Designing a minibinder for a SPOR domain-containing protein

The target is a SPOR domain-containing protein from Rhodobacterales.

Target sequence: MKASLSAEDAAVTAAIDAVSRQLSAAVTREVPADTIPKGTRLVQLGAFDSPEIAREQWDKLNRRFAVYLGSKDRVVQKATSGGRVFYRLRAMGFEDIADARRFCSALVSEKADCIPVVTR

Starting binder: QNLASEFHRLAFEIAEYDIDEDVAEELYDAYFTLDLDDPKDRKKFKKMMQDVLKEVKEAAKNQ

The two are predicted to dock like this:
């Protein structure tokens, strides 16, 4: 029995994963934060100095976590705290709090920040 | 313990209760914007976590 079959399967899997990441990035939907109904379960992935930086971080996270993030909508929300303007990076598309928690547990277990939140 | 781990555990609890959204979001924003390796910022963040934990415990009693 030759181990080359296992190596060939790994190479095909890697190629499929690369294409999947590419397609997920190409179809990213962004939902304006002010259109999201109150009480919507989201997750927060970070906070950044500009919307461009937030979107760059989304792309990095989506390359790393395409299985989880590729089906979610990107939300970039301007916020002010202590006179400081910043941009929250959030994800939308969760059925309930348990869904959001499972998503965040997966990211946190891989040392990525993720916080379940709810819109008010 | 690990401050990030404690924060994420608290954040999961906040999501279950009707906590004042301004207070919760202030804590979340601080986590991402403060330099938690700086002792002054770390102390400030720990105080914020303690304050929110009190609100979570109160909300849990009313469930």
């Amino acid at each position: 029995m030759k181990a080359s079959l296992s190596a060939e399967d790994a190479a095909v899997t890697a190629a499929i994963d690369a294409v999947s990441r590419q397609l997920s990035a190409a179809v990213t939907r962004e939902v304006p934060a002010d259109t999201i109904p109150k009480g919507t379960r989201l997750v927060q992935l970070g906070a950044f100095d500009s919307p461009e930086i937030a979107r760059e971080q989304w792309d990095k996270l989506n390359r790393r976590f395409a299985v989880y993030l590729g089906s979610k909508d990107r939300v970039v929300q301007k916020a002010t705290s202590g006179g400081r303007v910043f941009y929250r990076l959030r994800a939308m598309g969760f059925e309930d709090i348990a869904d959001a928690r499972r998503f965040c547990s997966a990211l946190v277990s891989e040392k990525a920040d993720c916080i379940p939140v709810v819109t008010r | 313990q690990n401050l990030a781990s404690e924060f994420h555990r608290l954040a999961f609890e906040i999501a279950e209760y009707d906590i004042d959204e301004d207070v919760a979001e202030e804590l979340y924003d601080a986590y991402f914007t403060l330099d938690l390796d700086d002792p002054k910022d770390r102390k400030k963040f720990k105080k914020m976590m303690q304050d929110v934990l009190k609100e979570v415990k109160e909300a849990a009693k009313n469930q």

All structures and binding effects here are computed, not measured, and may be mistaken.

Trial 1. Q: Binder Ala15, in helix 1, touches target Ile97 and hydrogen-bonds to target Arg41 through its backbone. What does A15E do? A: It ranks about level with the starting design, which remains the reference, the best design so far. Glu15 forms a salt bridge with Arg41 and touches target Ile97 and Pro116, but binder Phe12 loses target Cys104 and Pro116. Gain and loss may cancel.

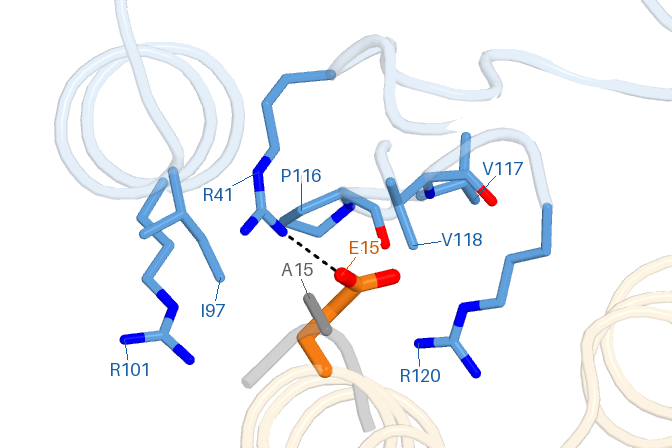
A15E, with the old side chain gray, the new one orange, and target residues including Arg41, Ile97 and Pro116 blue. These views use one predicted model apiece and draw its polar contacts as dashes; some don't hold up in repeat predictions, and the text doesn't count them.

Trial 2. Q: Binder Glu16 pairs with target Arg101, while binder Phe32, in helix 2, covers target Gln44, Leu45, Gly46, Ala47, Asp113 and Ile115. How does E16D/F32G fare? A: It ranks worse, and no reliable complex emerges. A shorter acid may fall short of the arginine, and glycine leaves the patch uncovered. Either could be responsible.

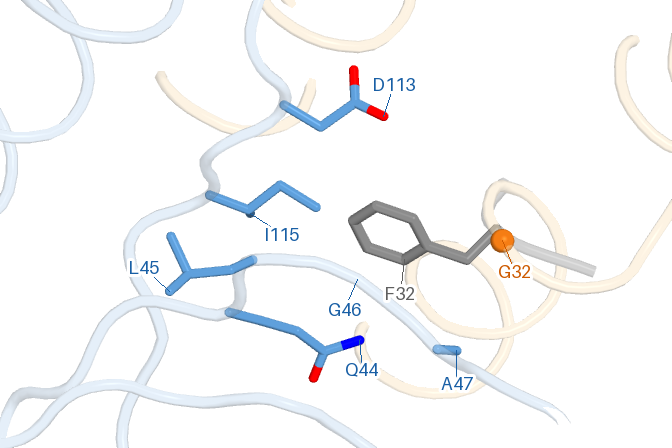
F32G beside target Gln44, Gly46, Ala47 and Ile115.

Trial 3. Q: Binder loop residue Asp18 forms a salt bridge with target Arg120. Binder Asp29, in helix 2, forms one with target Arg88 and touches target Phe86. What follows from D18E/D29E? A: Computed binding goes down sharply, and the binder's placement is uncertain. Both charges survive, so the extra side-chain length probably suits one or both sites poorly.

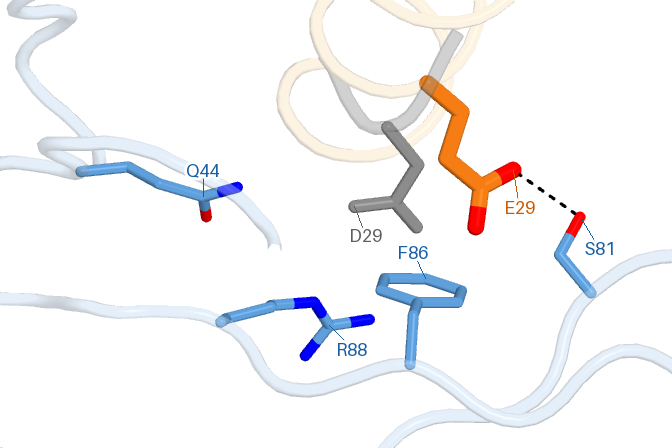
D29E with target Gln44, Phe86 and Arg88.

Trial 4. Q: In helix 2, binder Glu25 makes salt bridges with target Arg88 and Arg90, and binder Tyr31 hydrogen-bonds to target Asp113. What is the effect of E25D/Y31F? A: Computed binding hardly moves, and the reference stays. Asp25 keeps both bridges, while Phe31, lacking the hydroxyl, trades Asp113 for target Ile115. Elsewhere, binder Asp29 gains a hydrogen bond to target Gln44 and binder Glu16 loses its bridge to target Arg101, among shifts that seem to balance.

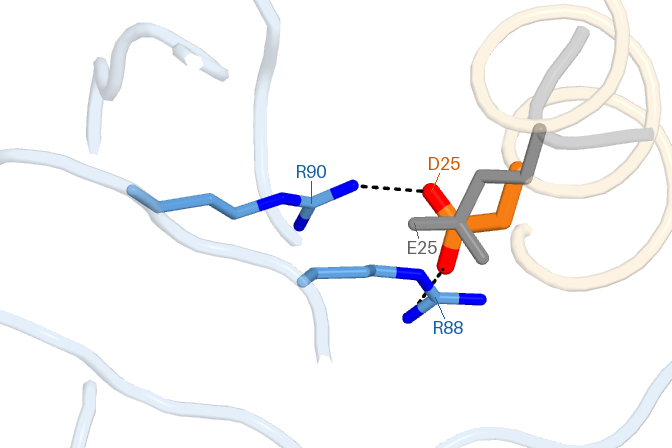
E25D facing target Arg88 and Arg90.

Trial 5. Q: Binder Phe32 lies across the target strand from Gln44 to Ala47 and also meets target Asp113 and Ile115. What happens with F32R? A: This replacement is expected to hurt greatly, and it yields no dependable binding geometry. Despite the nearby aspartate, a long, positive side chain probably fits badly on this largely uncharged patch of an arginine-rich face.

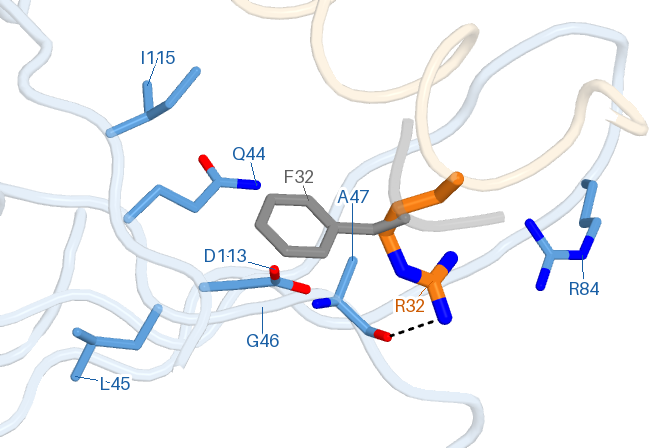
F32R among target Gln44, Ala47, Arg84, Asp113 and Ile115.

Trial 6. Q: Binder Glu25 pairs with both Arg88 and Arg90 on the target. How does E25N compare? A: It ranks better and becomes the reference. Asn25 rests against Arg88 and hydrogen-bonds to Arg90. Binder Glu21 now touches target Thr119 and bonds to the backbone of target Arg120, and binder Asp29 bonds to target Gln44. A neutral amide may let helix 2 settle more favorably than either acid, even without salt bridges.

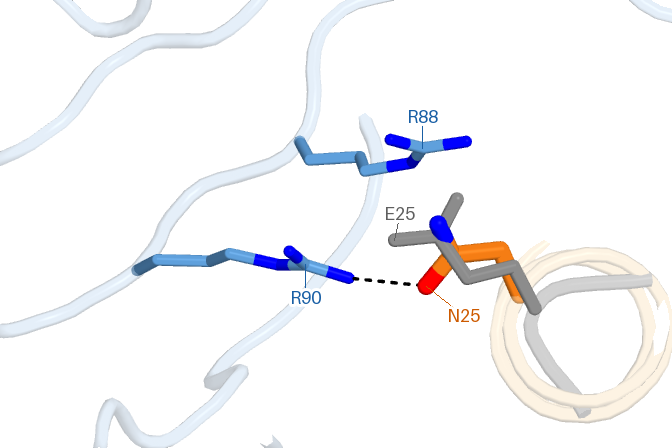
E25N next to target Arg88 and Arg90.

Trial 7. Q: Binder Glu21 contacts target Thr119 and Arg120, and binder Asp29 engages target Gln44, Phe86 and Arg88. Where does E21Q/D29T land? A: It ranks far worse, with no trustworthy arrangement of the two chains. Removing two negative charges opposite arginines is a plausible cause, though their shares cannot be separated.

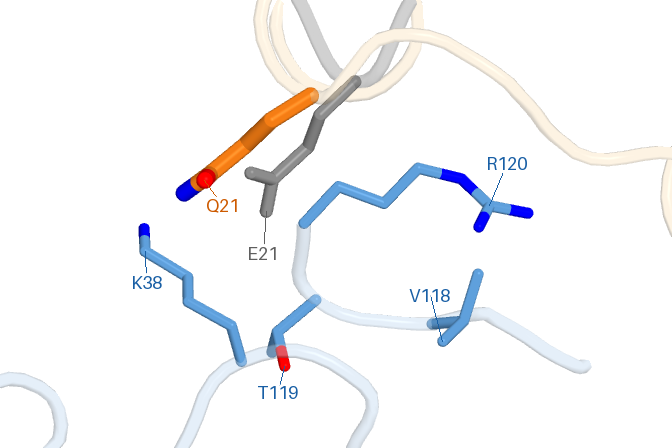
E21Q laid onto the reference's pose, near target Val118, Thr119 and Arg120.

Trial 8. Q: Binder Glu16 and Asp29 form salt bridges with target Arg101 and Arg88, respectively. What comes of E16N/D29N? A: Computed binding drops steeply, and the docking is unresolved. Amides can hydrogen-bond but cannot form salt bridges, so at least one of these charges may matter. Each variant at position 29 has fared badly, though always alongside another replacement.

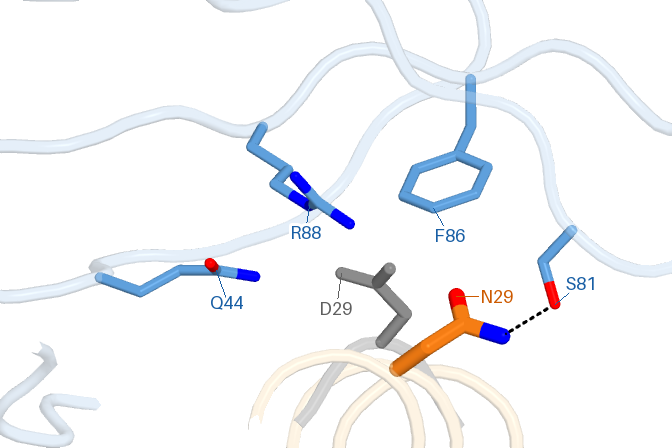
D29N with target Gln44, Phe86 and Arg88.

Trial 9. Q: The ring of binder Phe32 spans the patch around target Gly46, from Gln44 to Ile115. What does F32N bring? A: The ranking is essentially unchanged, so the reference holds. Asn32 touches target Gly46 and Ala47 and hydrogen-bonds to Gln44, while binder Tyr31 loses its hold on target Asp113. The new bond may make up for the smaller footprint.

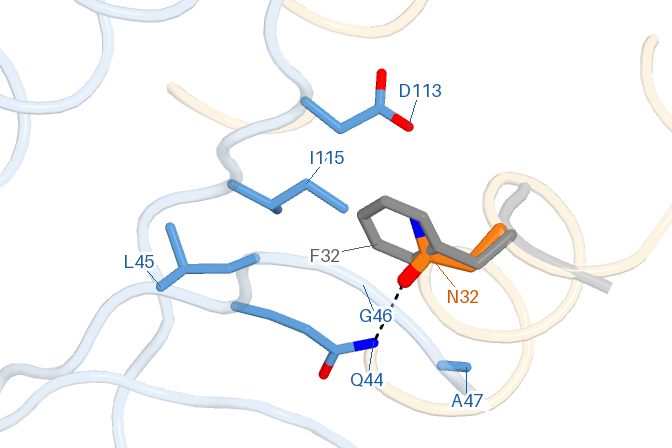
F32N over target Gln44, Gly46 and Ala47.

Trial 10. Q: Binder Phe32 reaches both the target's Gln44 strand and its Asp113 and Ile115. How does F32S perform? A: Computed binding goes down. Ser32 touches only target Ala47. It is probably too short either to cover the patch or to bond with Gln44 as asparagine does.

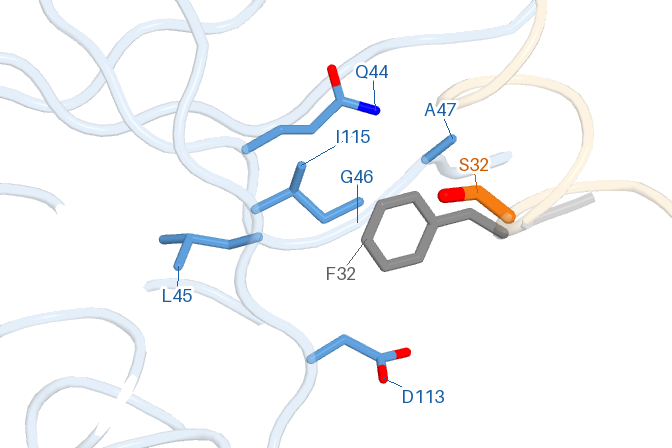
F32S near target Gln44, Ala47 and Ile115.

Trial 11. Q: Binder Ala15 sits by target Arg41, Ile97 and Pro116, and binder Phe32 covers the patch around target Gly46. What results from A15W/F32I? A: The pair is expected to hurt badly, and the complex cannot be modelled with confidence. Tryptophan may crowd its site, or isoleucine, which branches close to the backbone, may fit the patch awkwardly.

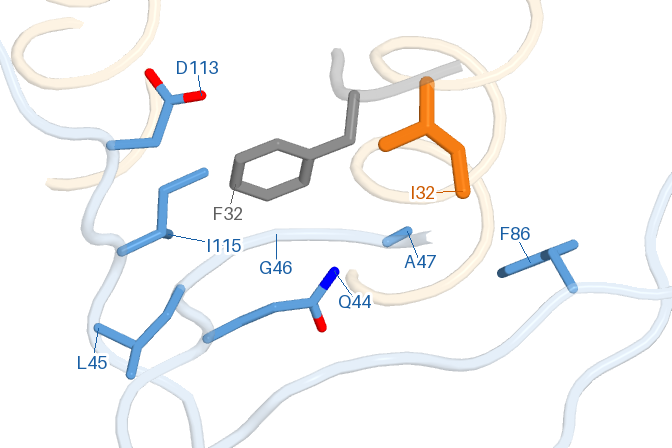
F32I beside target Gln44, Gly46, Phe86 and Ile115.

Trial 12. Q: Binder Ala15 bonds through its backbone to target Arg41 and touches target Ile97 and Pro116. What does A15E do with Asn25 in the binder? A: It is expected to help, and the reference now carries A15E/E25N. Glu15 makes salt bridges with target Arg41 and Arg120 and touches target Val117, although binder Phe12 again loses target Cys104 and Pro116. The second bridge, absent in trial 1, may explain the gain. A replacement's value can depend on the rest of the binder.

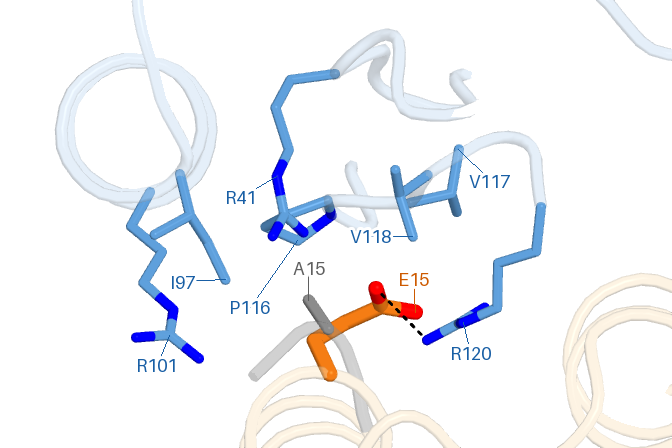
A15E with target Arg41, Val117 and Arg120.

Trial 13. Q: Binder Asp18, in the loop between the helices, pairs with target Arg120. What does D18E do alone? A: The design ranks worse. Glu18 only grazes Arg120, and the salt bridge is gone. The longer side chain apparently puts the same charge in a less useful place.

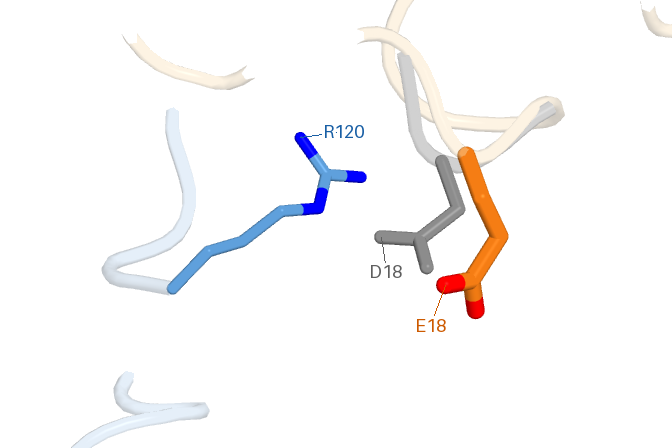
D18E and target Arg120.

Trial 14. Q: Binder Glu21 meets target Thr119 and Arg120, while binder Tyr28, in helix 2, lies against target Ile115 and Val117. How does E21N/Y28A turn out? A: Computed binding falls a long way. Asn21 touches target Val118 instead, and Ala28 scarcely reaches the tyrosine's partners. Binder Glu15 and Asp18 both lose their bridges to Arg120, although binder Asp22 gains one. Lost nonpolar packing and a disturbed charge network could both contribute.

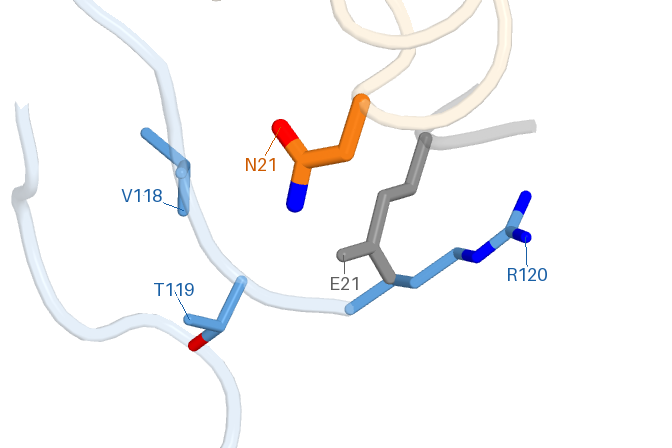
E21N near target Val118, Thr119 and Arg120.

Trial 15. Q: Binder loop residue Ile19 hydrogen-bonds through its backbone to target Arg120, and binder Phe32 covers the patch around target Gly46. What is the outcome of I19V/F32L? A: The pair ranks better, and both replacements enter the reference. Val19 keeps the backbone bond, and Leu32 retains target Gln44, Gly46, Asp113 and Ile115. Binder Glu15 adds contact with target Pro116 and a bond to the backbone of target Val118. Slightly smaller nonpolar side chains may allow a closer fit, but neither can be credited alone.

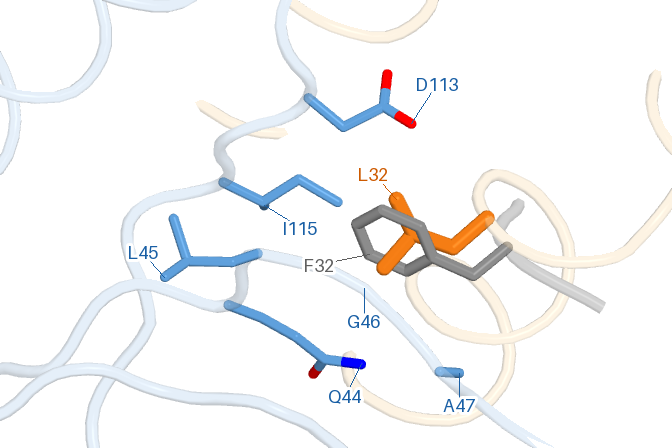
F32L against target Gln44, Gly46, Asp113 and Ile115.

Trial 16. Q: Binder Phe12, in helix 1, leans on target Arg101 and bonds to it through the backbone, while binder Thr33 just brushes target Ala47. What about F12D/T33F? A: It ranks far worse. Asp12 keeps the backbone bond and adds a salt bridge to Arg101, and Phe33 touches target Ala47, Arg84 and Phe86. These contacts do not explain the decline, though losing the ring at position 12 might.

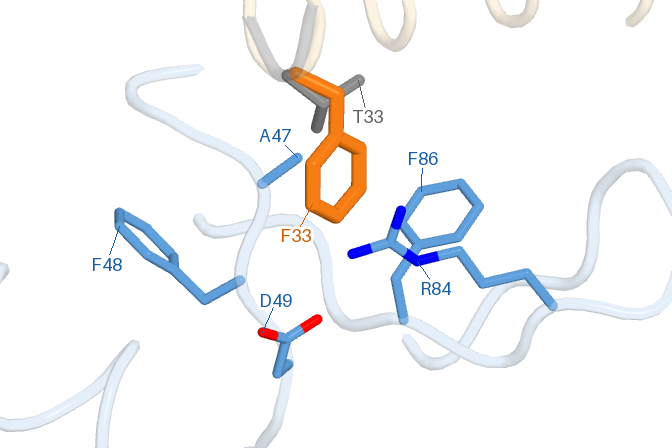
T33F beside target Ala47, Arg84 and Phe86.

The best design overall carries A15E/I19V/E25N/F32L. It ranks far better than the start, and its interface is predicted with confidence.

Final binder: QNLASEFHRLAFEIEEYDVDEDVANELYDAYLTLDLDDPKDRKKFKKMMQDVLKEVKEAAKNQ

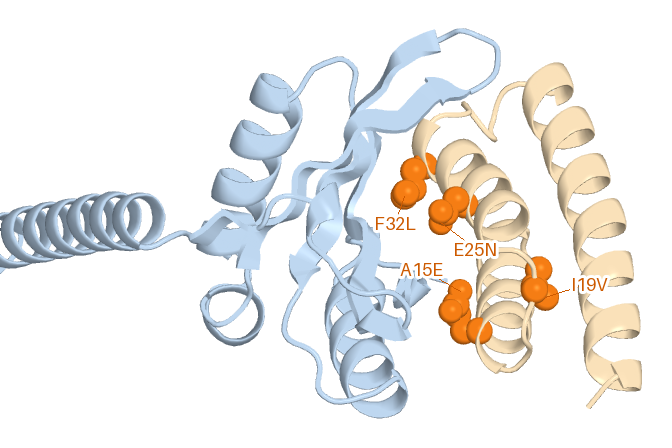
The final complex, with the target pale blue, the binder pale orange, and side chains that differ from the start as orange spheres.

What does this target want? The predictions favor well-placed acids facing its arginines: binder Glu15 between target Arg41 and Arg120, binder Glu16 at target Arg101, binder Glu21 by target Arg120, and binder Asp29 at target Arg88. They prefer aspartate to glutamate at binder position 18, and a neutral asparagine at position 25, opposite target Arg88 and Arg90.

They also favor nonpolar cover, with binder Phe7 and Tyr28 on target Ile115, Tyr28 also on target Val117, and binder Phe12 on target Arg101. Binder position 32 does well with leucine, tested alongside Val19, whose backbone bonds to target Arg120. Phenylalanine and asparagine are also workable at 32.

The predictions discourage arginine or very small side chains at position 32. They also caution against altering the acids at 16, 21 and 29 or removing the rings at 12 and 28, although that evidence comes only from paired replacements.